A minibinder on a DUF5615 domain, edit by edit

The surface this binder covers has two characters. One part is a helical stretch of the target, lined with leucines and with small residues such as glycine, serine and alanine, and carrying one exposed aspartate. Beside it lies a patch of strands and loops that is rich in arginine, and so strongly positive. A good partner has to fit closely against the first part and answer the charge of the second.

The target is a DUF5615 domain-containing protein from Bacteria, and the binder is a 91-residue minibinder. Every structure and every effect on binding described here is computed; none has been measured.

Target sequence: MKILIDMNLSPDWVAVFGRYNITAVHWSTVGDTREKDSVIMEWARTNGYIVFTHDLDFGSLLAATGANTPSVIQVRTQDILPSSIENIVISALNQFESSLFSGALLTVDKAQSRVRILPIKRG

Starting binder sequence: MSIEEKKRRIVELFDRIQDVMTDPPEDDEDMLARLRYEIKKKKLTAELAREIYDTLKRYYDRVPGHSPEMIRLFEELFRVLRELIEALAAQ

The predicted pose of the binder on its target:
């Protein structure tokens, strides 16, 4: 499992995922910090990364394009500090691991996580 | 507000609406996500913005029992969308 961390989440997540033997890179070490979402998504798809983000932009892109990959994990909790949400993020990754490998949009919320299998269809 | 500021406000309202929704049908979630994407497009036309408005209006009218917060969010969303449509039509 390889995770690409979007600019809107802390680079500290790299070390957090590392403690669970999950490879992660923060976009700031990969490309232009002002890069378009479509370019970030294509990079993730071609390099086999799951996108980890705090906003709904990537999920909207998946819905509009009907793409099968990359998988996206969107965090919709009020507090996004790793120290506050590490356990619910890791729990959600473990619960939906097979879906994330095959193509999914995972939404992580404090109450519960929910998953959509890609592609997202219907207009 | 400029056209780009109107778009940003509309996206913020979409995000608030999606966060307030409880257990929405997948089709409704997908519709909102797709319309949110269309609003951000650089080549958004007044005609497309009107189609987005009409789609949202049909959704809003079809779903019964909106909470007070949801009513407030949709009323603001419709207001900013009307302003955006007018601004795009004036270009």
């Amino acid at each position: 499992m390889k995770i690409l961390i979007d600019m809107n989440l802390s680079p500290d997540w790299v070390a957090v995922f590392g403690r669970y033997n999950i490879t992660a890179v923060h976009w700031s070490t990969v490309g232009d910090t002002r890069e378009k979402d479509s370019v970030i998504m294509e990079w993730a798809r071609t390099n086999g990364y799951i996108v980890f983000t705090h906003d709904l932009d990537f999920g909207s892109l998946l819905a509009a394009t009907g793409a099968n990959t990359p998988s996206v994990i969107q965090v919709r909790t009020q507090d996004i500090l790793p120290s506050s949400i590490e356990n619910i993020v890791i729990s959600a990754l473990n619960q939906f691991e097979s879906s994330l490998f095959s193509g999914a949009l995972l939404t992580v919320d404090k109450a519960q996580s929910r998953v959509r299998i890609l592609p997202i269809k219907r207009g | 507000m400029s056209i780009e500021e109107k778009k940003r406000r509309i996206v913020e309202l979409f995000d608030r609406i999606q966060d307030v929704m409880t257990d929405p049908p997948e089709d409704d979630e997908d519709m909102l996500a797709r319309l949110r994407y269309e609003i951000k497009k650089k080549k958004l036309t007044a005609e497309l913005a009107r189609e987005i408005y009409d789609t949202l209006k049909r959704y809003y009218d079809r779903v019964p029992g909106h909470s007070p917060e949801m009513i407030r969010l949709f009323e603001e969303l419709f207001r900013v969308l009307r302003e955006l449509i007018e601004a795009l039509a004036a270009q």

In the starting design, two binder helices do the work. On helix 1, D15 and Q18 sit against the target's L56, and D19 forms a salt bridge with the target's R76. On helix 2, E26 and D30 pair with R116, E29 pairs with R114, and D30 also touches I120. Further along, A33 makes a backbone hydrogen bond to S60, R34 reaches the loop at R122 and G123, Y37 rests on S60, L61 and A64, and R36 and K40 both form salt bridges with D57. Each design below is compared with the best one so far, the parent, and replaces it only if it is predicted to bind better.

The first edit is R36N, in the middle of helix 2. In the parent, R36 lies over the target's L56 and D57 and forms a salt bridge with D57. The predicted affinity of the R36N variant for the target decreases, and by a large margin, so the parent stays. The model doesn't place the variant reliably, so its new contacts can't be read. The likely reason is charge: asparagine is neutral and can't replace arginine's salt bridge with D57.

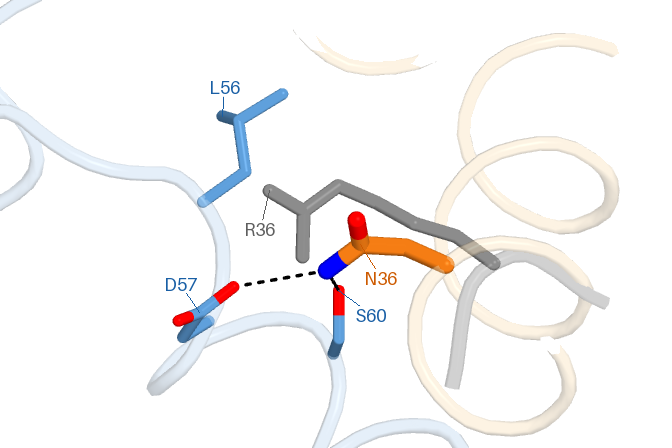
Close-up of R36N, with the old side chain gray, the new one orange and the target's L56, D57 and S60 blue. Dashes in these pictures mark polar contacts in a single prediction; the text counts only contacts that most of the models share.

The next design carries two edits, D15E on helix 1 and E26G at the start of helix 2. D15 touches the target's L56, while E26 lies against R116 and forms a salt bridge with it. The computed binding verdict for D15E with E26G is worse, and the parent is kept. Again there is no dependable pose to inspect. Glycine has no side chain with which to hold R116, which may contribute, but the two edits can't be separated.

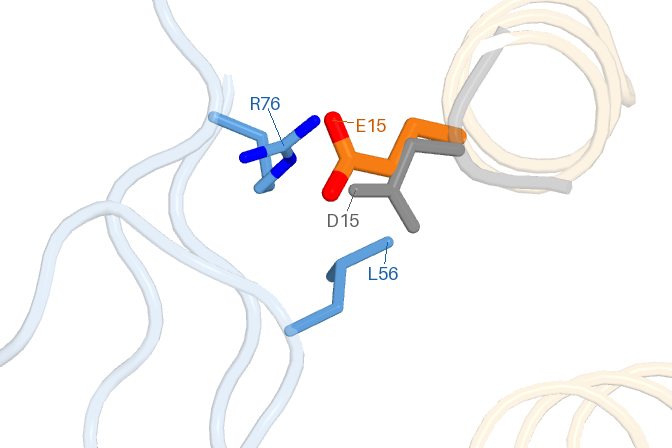
Close-up of D15E, with the target's L56 and R76.

E26L and D30F come together on helix 2. Both parent residues form salt bridges with the target's R116, and D30 also touches I120. With E26L and D30F in place, affinity for the target will probably decrease sharply, and neither edit is carried forward. The variant's interface isn't modelled clearly enough to describe. A plausible reason is that the pair removes two negative charges facing an arginine, though the design doesn't show which loss matters more.

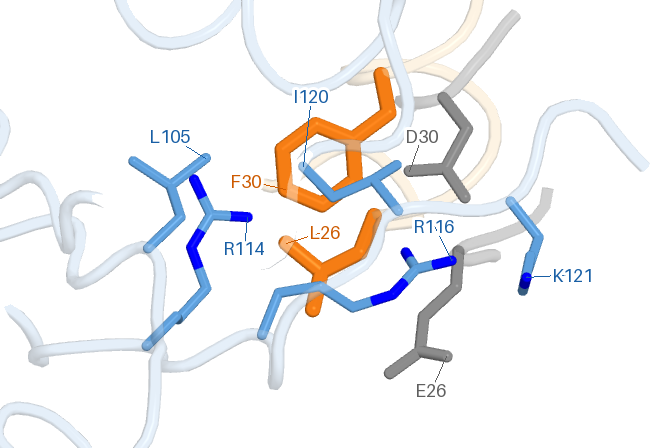
Close-up of D30F and E26L, with the target's L105, R114, R116, I120 and K121.

R36L returns to the arginine that touches L56 and pairs with D57 on the target. The R36L variant's predicted grip on the target is much looser than before, and the parent stands. The new side chain has no trustworthy placement. Leucine is greasy enough to suit L56 but has no charge to offer D57, which is probably what costs it.

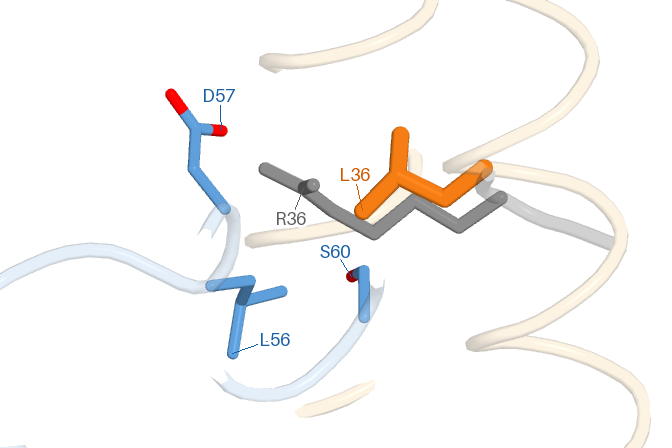
Close-up of R36L, with the target's L56, D57 and S60.

E26D is a small change: one acid for another, shorter by one carbon. The parent's E26 lies against the target's R116 and forms a salt bridge with it. From what the model says, E26D likely has almost no effect on binding, and the parent is retained. D26 keeps both the contact and the salt bridge, presumably because the negative charge is still there.

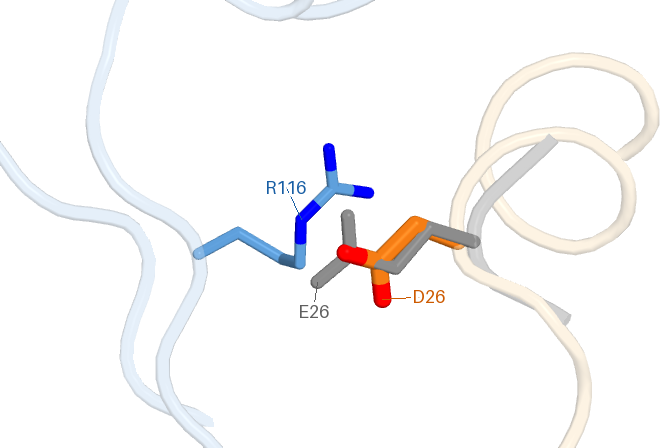
Close-up of E26D, with the target's R116.

A33L enlarges a small residue in the middle of helix 2. A33 meets the target only through its backbone, which hydrogen-bonds to S60. The A33L variant's predicted affinity for the target increases by a large margin, and L33 is carried forward in the new parent. The backbone hydrogen bond remains, and the leucine now also covers G59, S60 and A63. Nearby, the binder's R34 gains contact with A63 and a hydrogen bond to the backbone of K121. The likely reason is size: a larger nonpolar side chain covers more of a surface made of small residues.

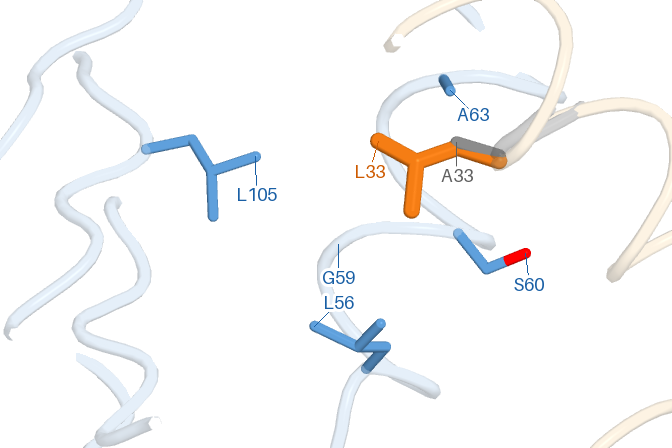
Close-up of A33L, with the target's L56, G59, S60, A63 and L105.

R34Q and Y37V are made together on this parent. R34 touches the target's A63 and R122 and hydrogen-bonds to the backbone of K121. Y37 covers S60, L61 and A64, and its backbone hydrogen-bonds to S60. The binding verdict for R34Q with Y37V is, by prediction, far worse, and the parent remains. The model gives no clear view of the altered contacts. Valine is much smaller than tyrosine and has no ring, which could explain some of the loss, but R34Q changed at the same time.

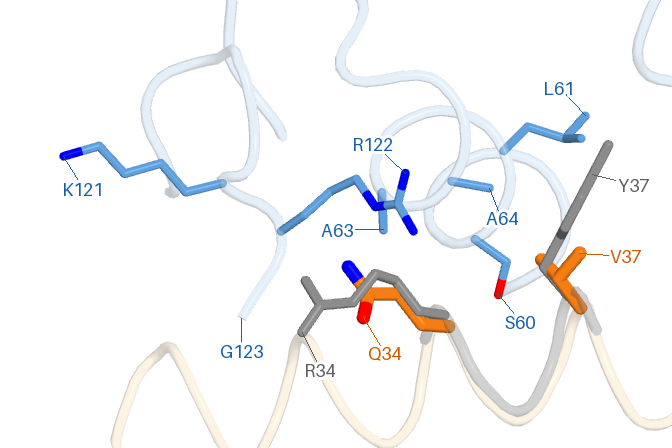
Close-up of R34Q and Y37V, with the target's S60, L61, A63, A64, K121, R122 and G123.

E26D comes up again, now with L33 in the background. As before, E26 touches the target's R116 and forms a salt bridge with it. In the event of E26D, predicted affinity will probably stay about where it is, and the parent keeps its glutamate. D26 preserves the same two interactions, so the charge again seems to matter more than the length of the side chain.

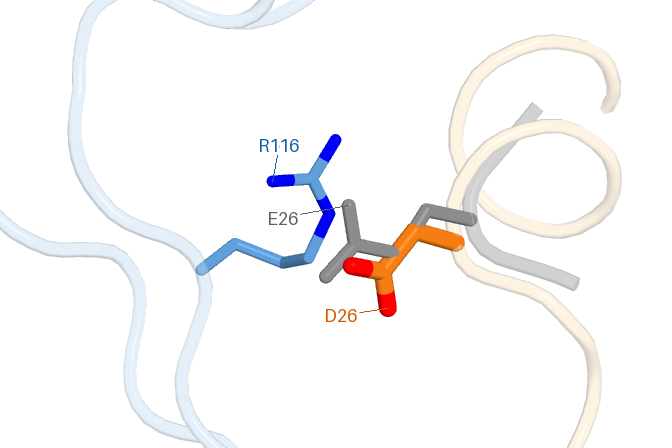
Close-up of E26D, with the target's R116.

E26A and R36M come next as a pair. E26 is the acid that holds the target's R116; R36 is the base that lies over L56 and holds D57. The grip of the E26A and R36M variant is predicted to be much looser than the parent's, and the parent is unchanged. No reliable contacts are available for the variant. Both edits remove a charge that faces an opposite charge on the target, a likely cause, though the pair doesn't divide the blame.

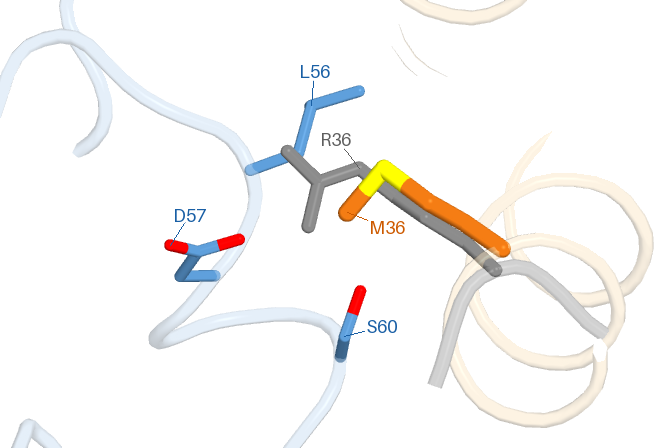
Close-up of R36M, with the target's L56, D57 and S60.

Y37D puts an acid in place of the tyrosine that covers the target's S60, L61 and A64. From what the model says, Y37D likely diminishes binding severely, and Y37 stays. The variant's own pose is too uncertain to interpret. Aspartate is small and charged, a poor match for the largely nonpolar spot that the aromatic ring had covered.

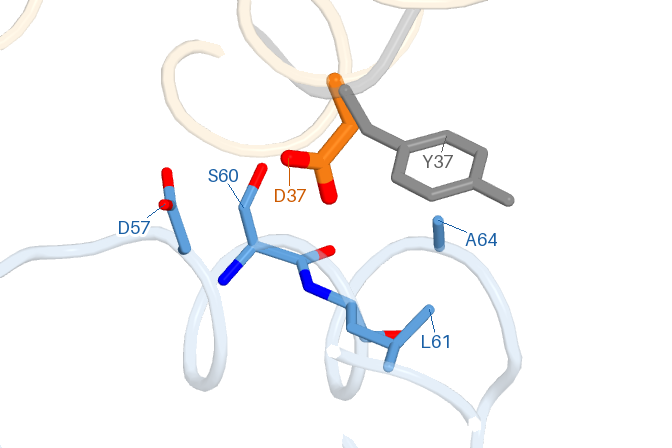
Close-up of Y37D, the variant laid onto the earlier design's pose, with the target's D57, S60, L61 and A64.

E26F and D30I together replace the two acids that form salt bridges with the target's R116; D30 also touches I120. The predicted affinity of the E26F and D30I variant is essentially maintained, and the parent is kept. Both salt bridges disappear, yet F26 still lies against R116 and I30 against I120. L33 picks up L56 but lets go of A63, and R34 loses its hydrogen bond to the backbone of K121. Perhaps the nonpolar contacts make up for the lost charge here.

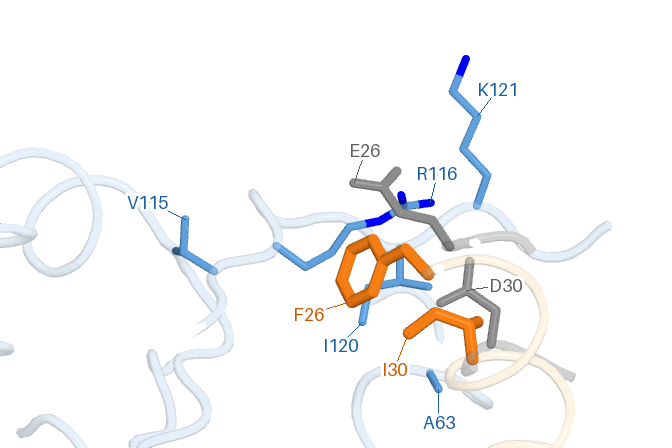
Close-up of D30I and E26F, with the target's A63, V115, R116, I120 and K121.

Q18L on helix 1 is paired with R36Y on helix 2. Q18 touches the target's L56, and R36 touches L56 and D57 and forms a salt bridge with D57. The computed verdict on Q18L with R36Y is much worse binding, so neither edit is carried forward. L18 and Y36 both reach L56, but the salt bridge from position 36 is gone. D15 trades L56 for a salt bridge with R76, K40 now also touches D57, and K41 pairs with the target's D37. L33 loses its contact with G59 and its backbone hydrogen bond to S60. The missing positive charge at position 36 is a likely contributor, though Q18L isn't tested apart from it.

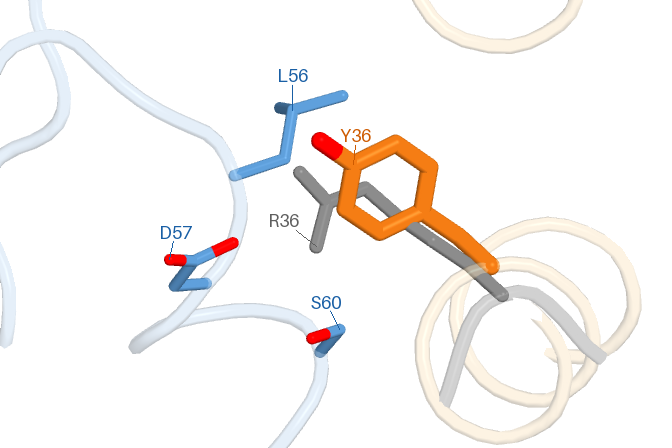
Close-up of R36Y, with the target's L56, D57 and S60.

Q18F changes the same helix 1 position by itself. Q18 is a polar residue whose one target contact is with L56. In the event of Q18F, affinity for the target will probably increase, plainly though not hugely, and F18 joins L33 in the new parent. The contact list is the same, with F18 still on L56. An aromatic, nonpolar side chain is likely a better partner for a leucine than a polar one.

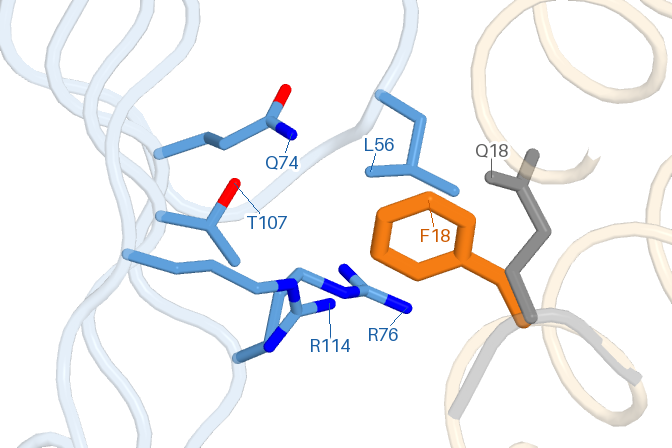
Close-up of Q18F, with the target's L56, Q74, R76, T107 and R114.

Y37I replaces the tyrosine on S60, L61 and A64 with a branched nonpolar residue. The Y37I variant's predicted grip on the target is far looser than before, and the parent stays. I37 still touches S60 and A64 but no longer reaches L61. Isoleucine is nonpolar but smaller than tyrosine and lacks its ring, so it probably covers too little of this spot.

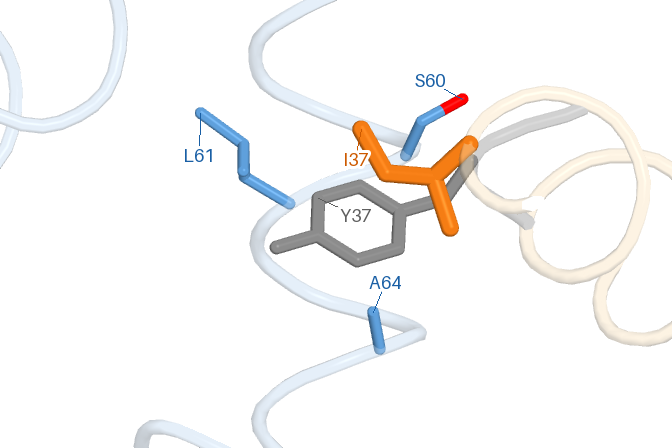
Close-up of Y37I, with the target's S60, L61 and A64.

D19H and E29D alter two acids facing the arginine patch. D19 forms a salt bridge with the target's R76, and E29 touches R114 and forms a salt bridge with it. From what the model says, D19H with E29D likely weakens binding, and the parent is retained. H19 turns to Q78, and D29 now pairs with R76 instead of R114. Elsewhere F18 gains R76, D23 gains a hydrogen bond to Q112, and R34 gains A64. One likely factor is that R114 loses its acidic partner, but the edits aren't separated.

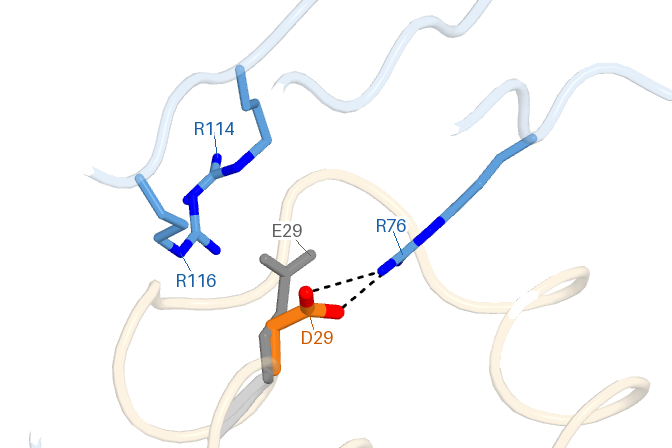
Close-up of E29D, with the target's R76, R114 and R116.

D30I and L33A come together on helix 2. D30 pairs with the target's R116 and touches I120; L33 covers G59, S60 and A63 and keeps its backbone hydrogen bond to S60. The predicted affinity of the D30I and L33A variant decreases by a large margin, and both parent residues stay. Its contacts can't be read with confidence. The smaller alanine probably uncovers the surface that leucine had filled, although D30I may add to the loss.

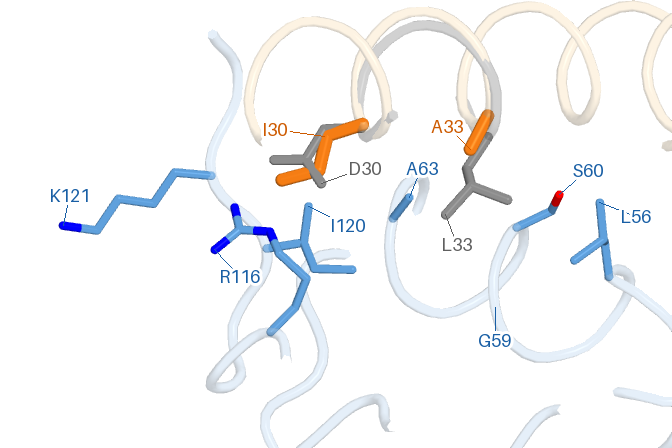
Close-up of L33A and D30I, the variant laid onto the earlier design's pose, with the target's L56, G59, S60, A63, R116, I120 and K121.

T22E and P25E fall in the loop between the two helices. Neither T22 nor P25 has a steady contact with the target. The computed verdict on T22E with P25E is better binding, a plain gain, and both glutamates are carried forward. They make no steady target contact either, so the contacts don't explain the result, and the two edits' shares are unknown.

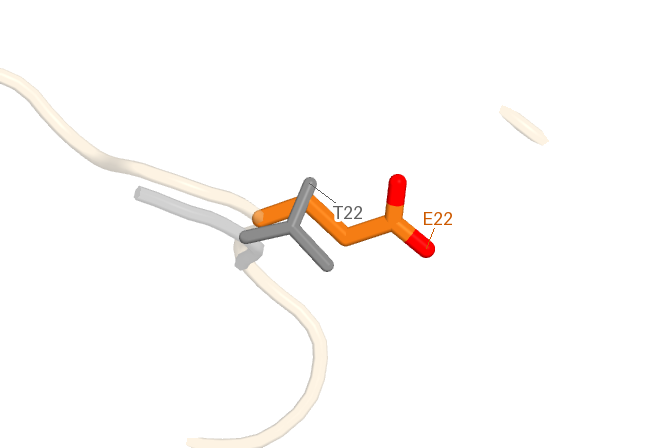
Close-up of T22E, where no target residue is close enough to be drawn.

The best design overall is therefore the start with Q18F, T22E, P25E and A33L, and it is predicted to bind far better than the starting design.

Final binder sequence: MSIEEKKRRIVELFDRIFDVMEDPEEDDEDMLLRLRYEIKKKKLTAELAREIYDTLKRYYDRVPGHSPEMIRLFEELFRVLRELIEALAAQ

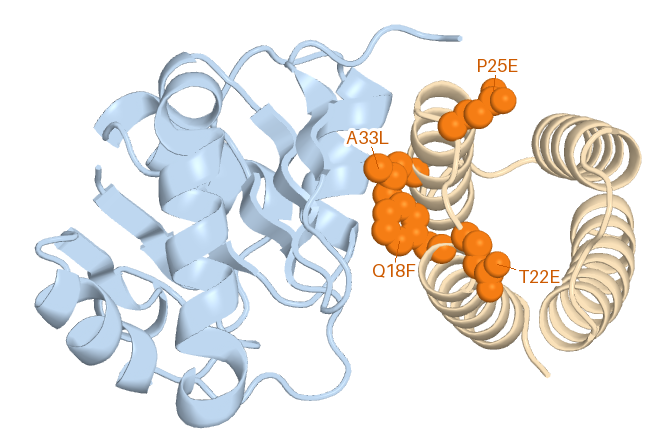
The whole final complex, with the target pale blue, the binder pale orange and the side chains that differ from the start as orange spheres.

Taken together, the predictions favor a binder that treats the two parts of this surface differently. Against the target's helical stretch, position 33 wants a medium-sized nonpolar side chain: leucine is a large predicted gain over alanine, and going back to alanine, alongside D30I, is a large loss. Position 37 wants tyrosine; aspartate and isoleucine each fail alone, and valine fails in company with R34Q. Position 18, facing L56, favors phenylalanine over glutamine, while leucine there was seen only beside R36Y.

Position 36 needs a positive charge for D57. Asparagine and leucine each bring a large predicted loss alone, and methionine and tyrosine do so in pairs, so contact with L56 doesn't seem to be enough. K40 also pairs with D57, but it was never varied.

Facing the arginines, acids are a sound default, with some latitude. At position 26, aspartate serves as well as glutamate. Swapping both 26 and 30 for nonpolar residues is tolerated as phenylalanine with isoleucine, but not as leucine with phenylalanine, so the charge there isn't strictly required and the replacement matters. Changing D19 and E29 together is unfavorable, which argues for leaving both alone. The things to avoid are neutral residues at 36, small or charged ones at 37, and a return to alanine at 33. The gain from the loop glutamates is worth keeping, but it has no contact to explain it and is a weaker basis for a general rule.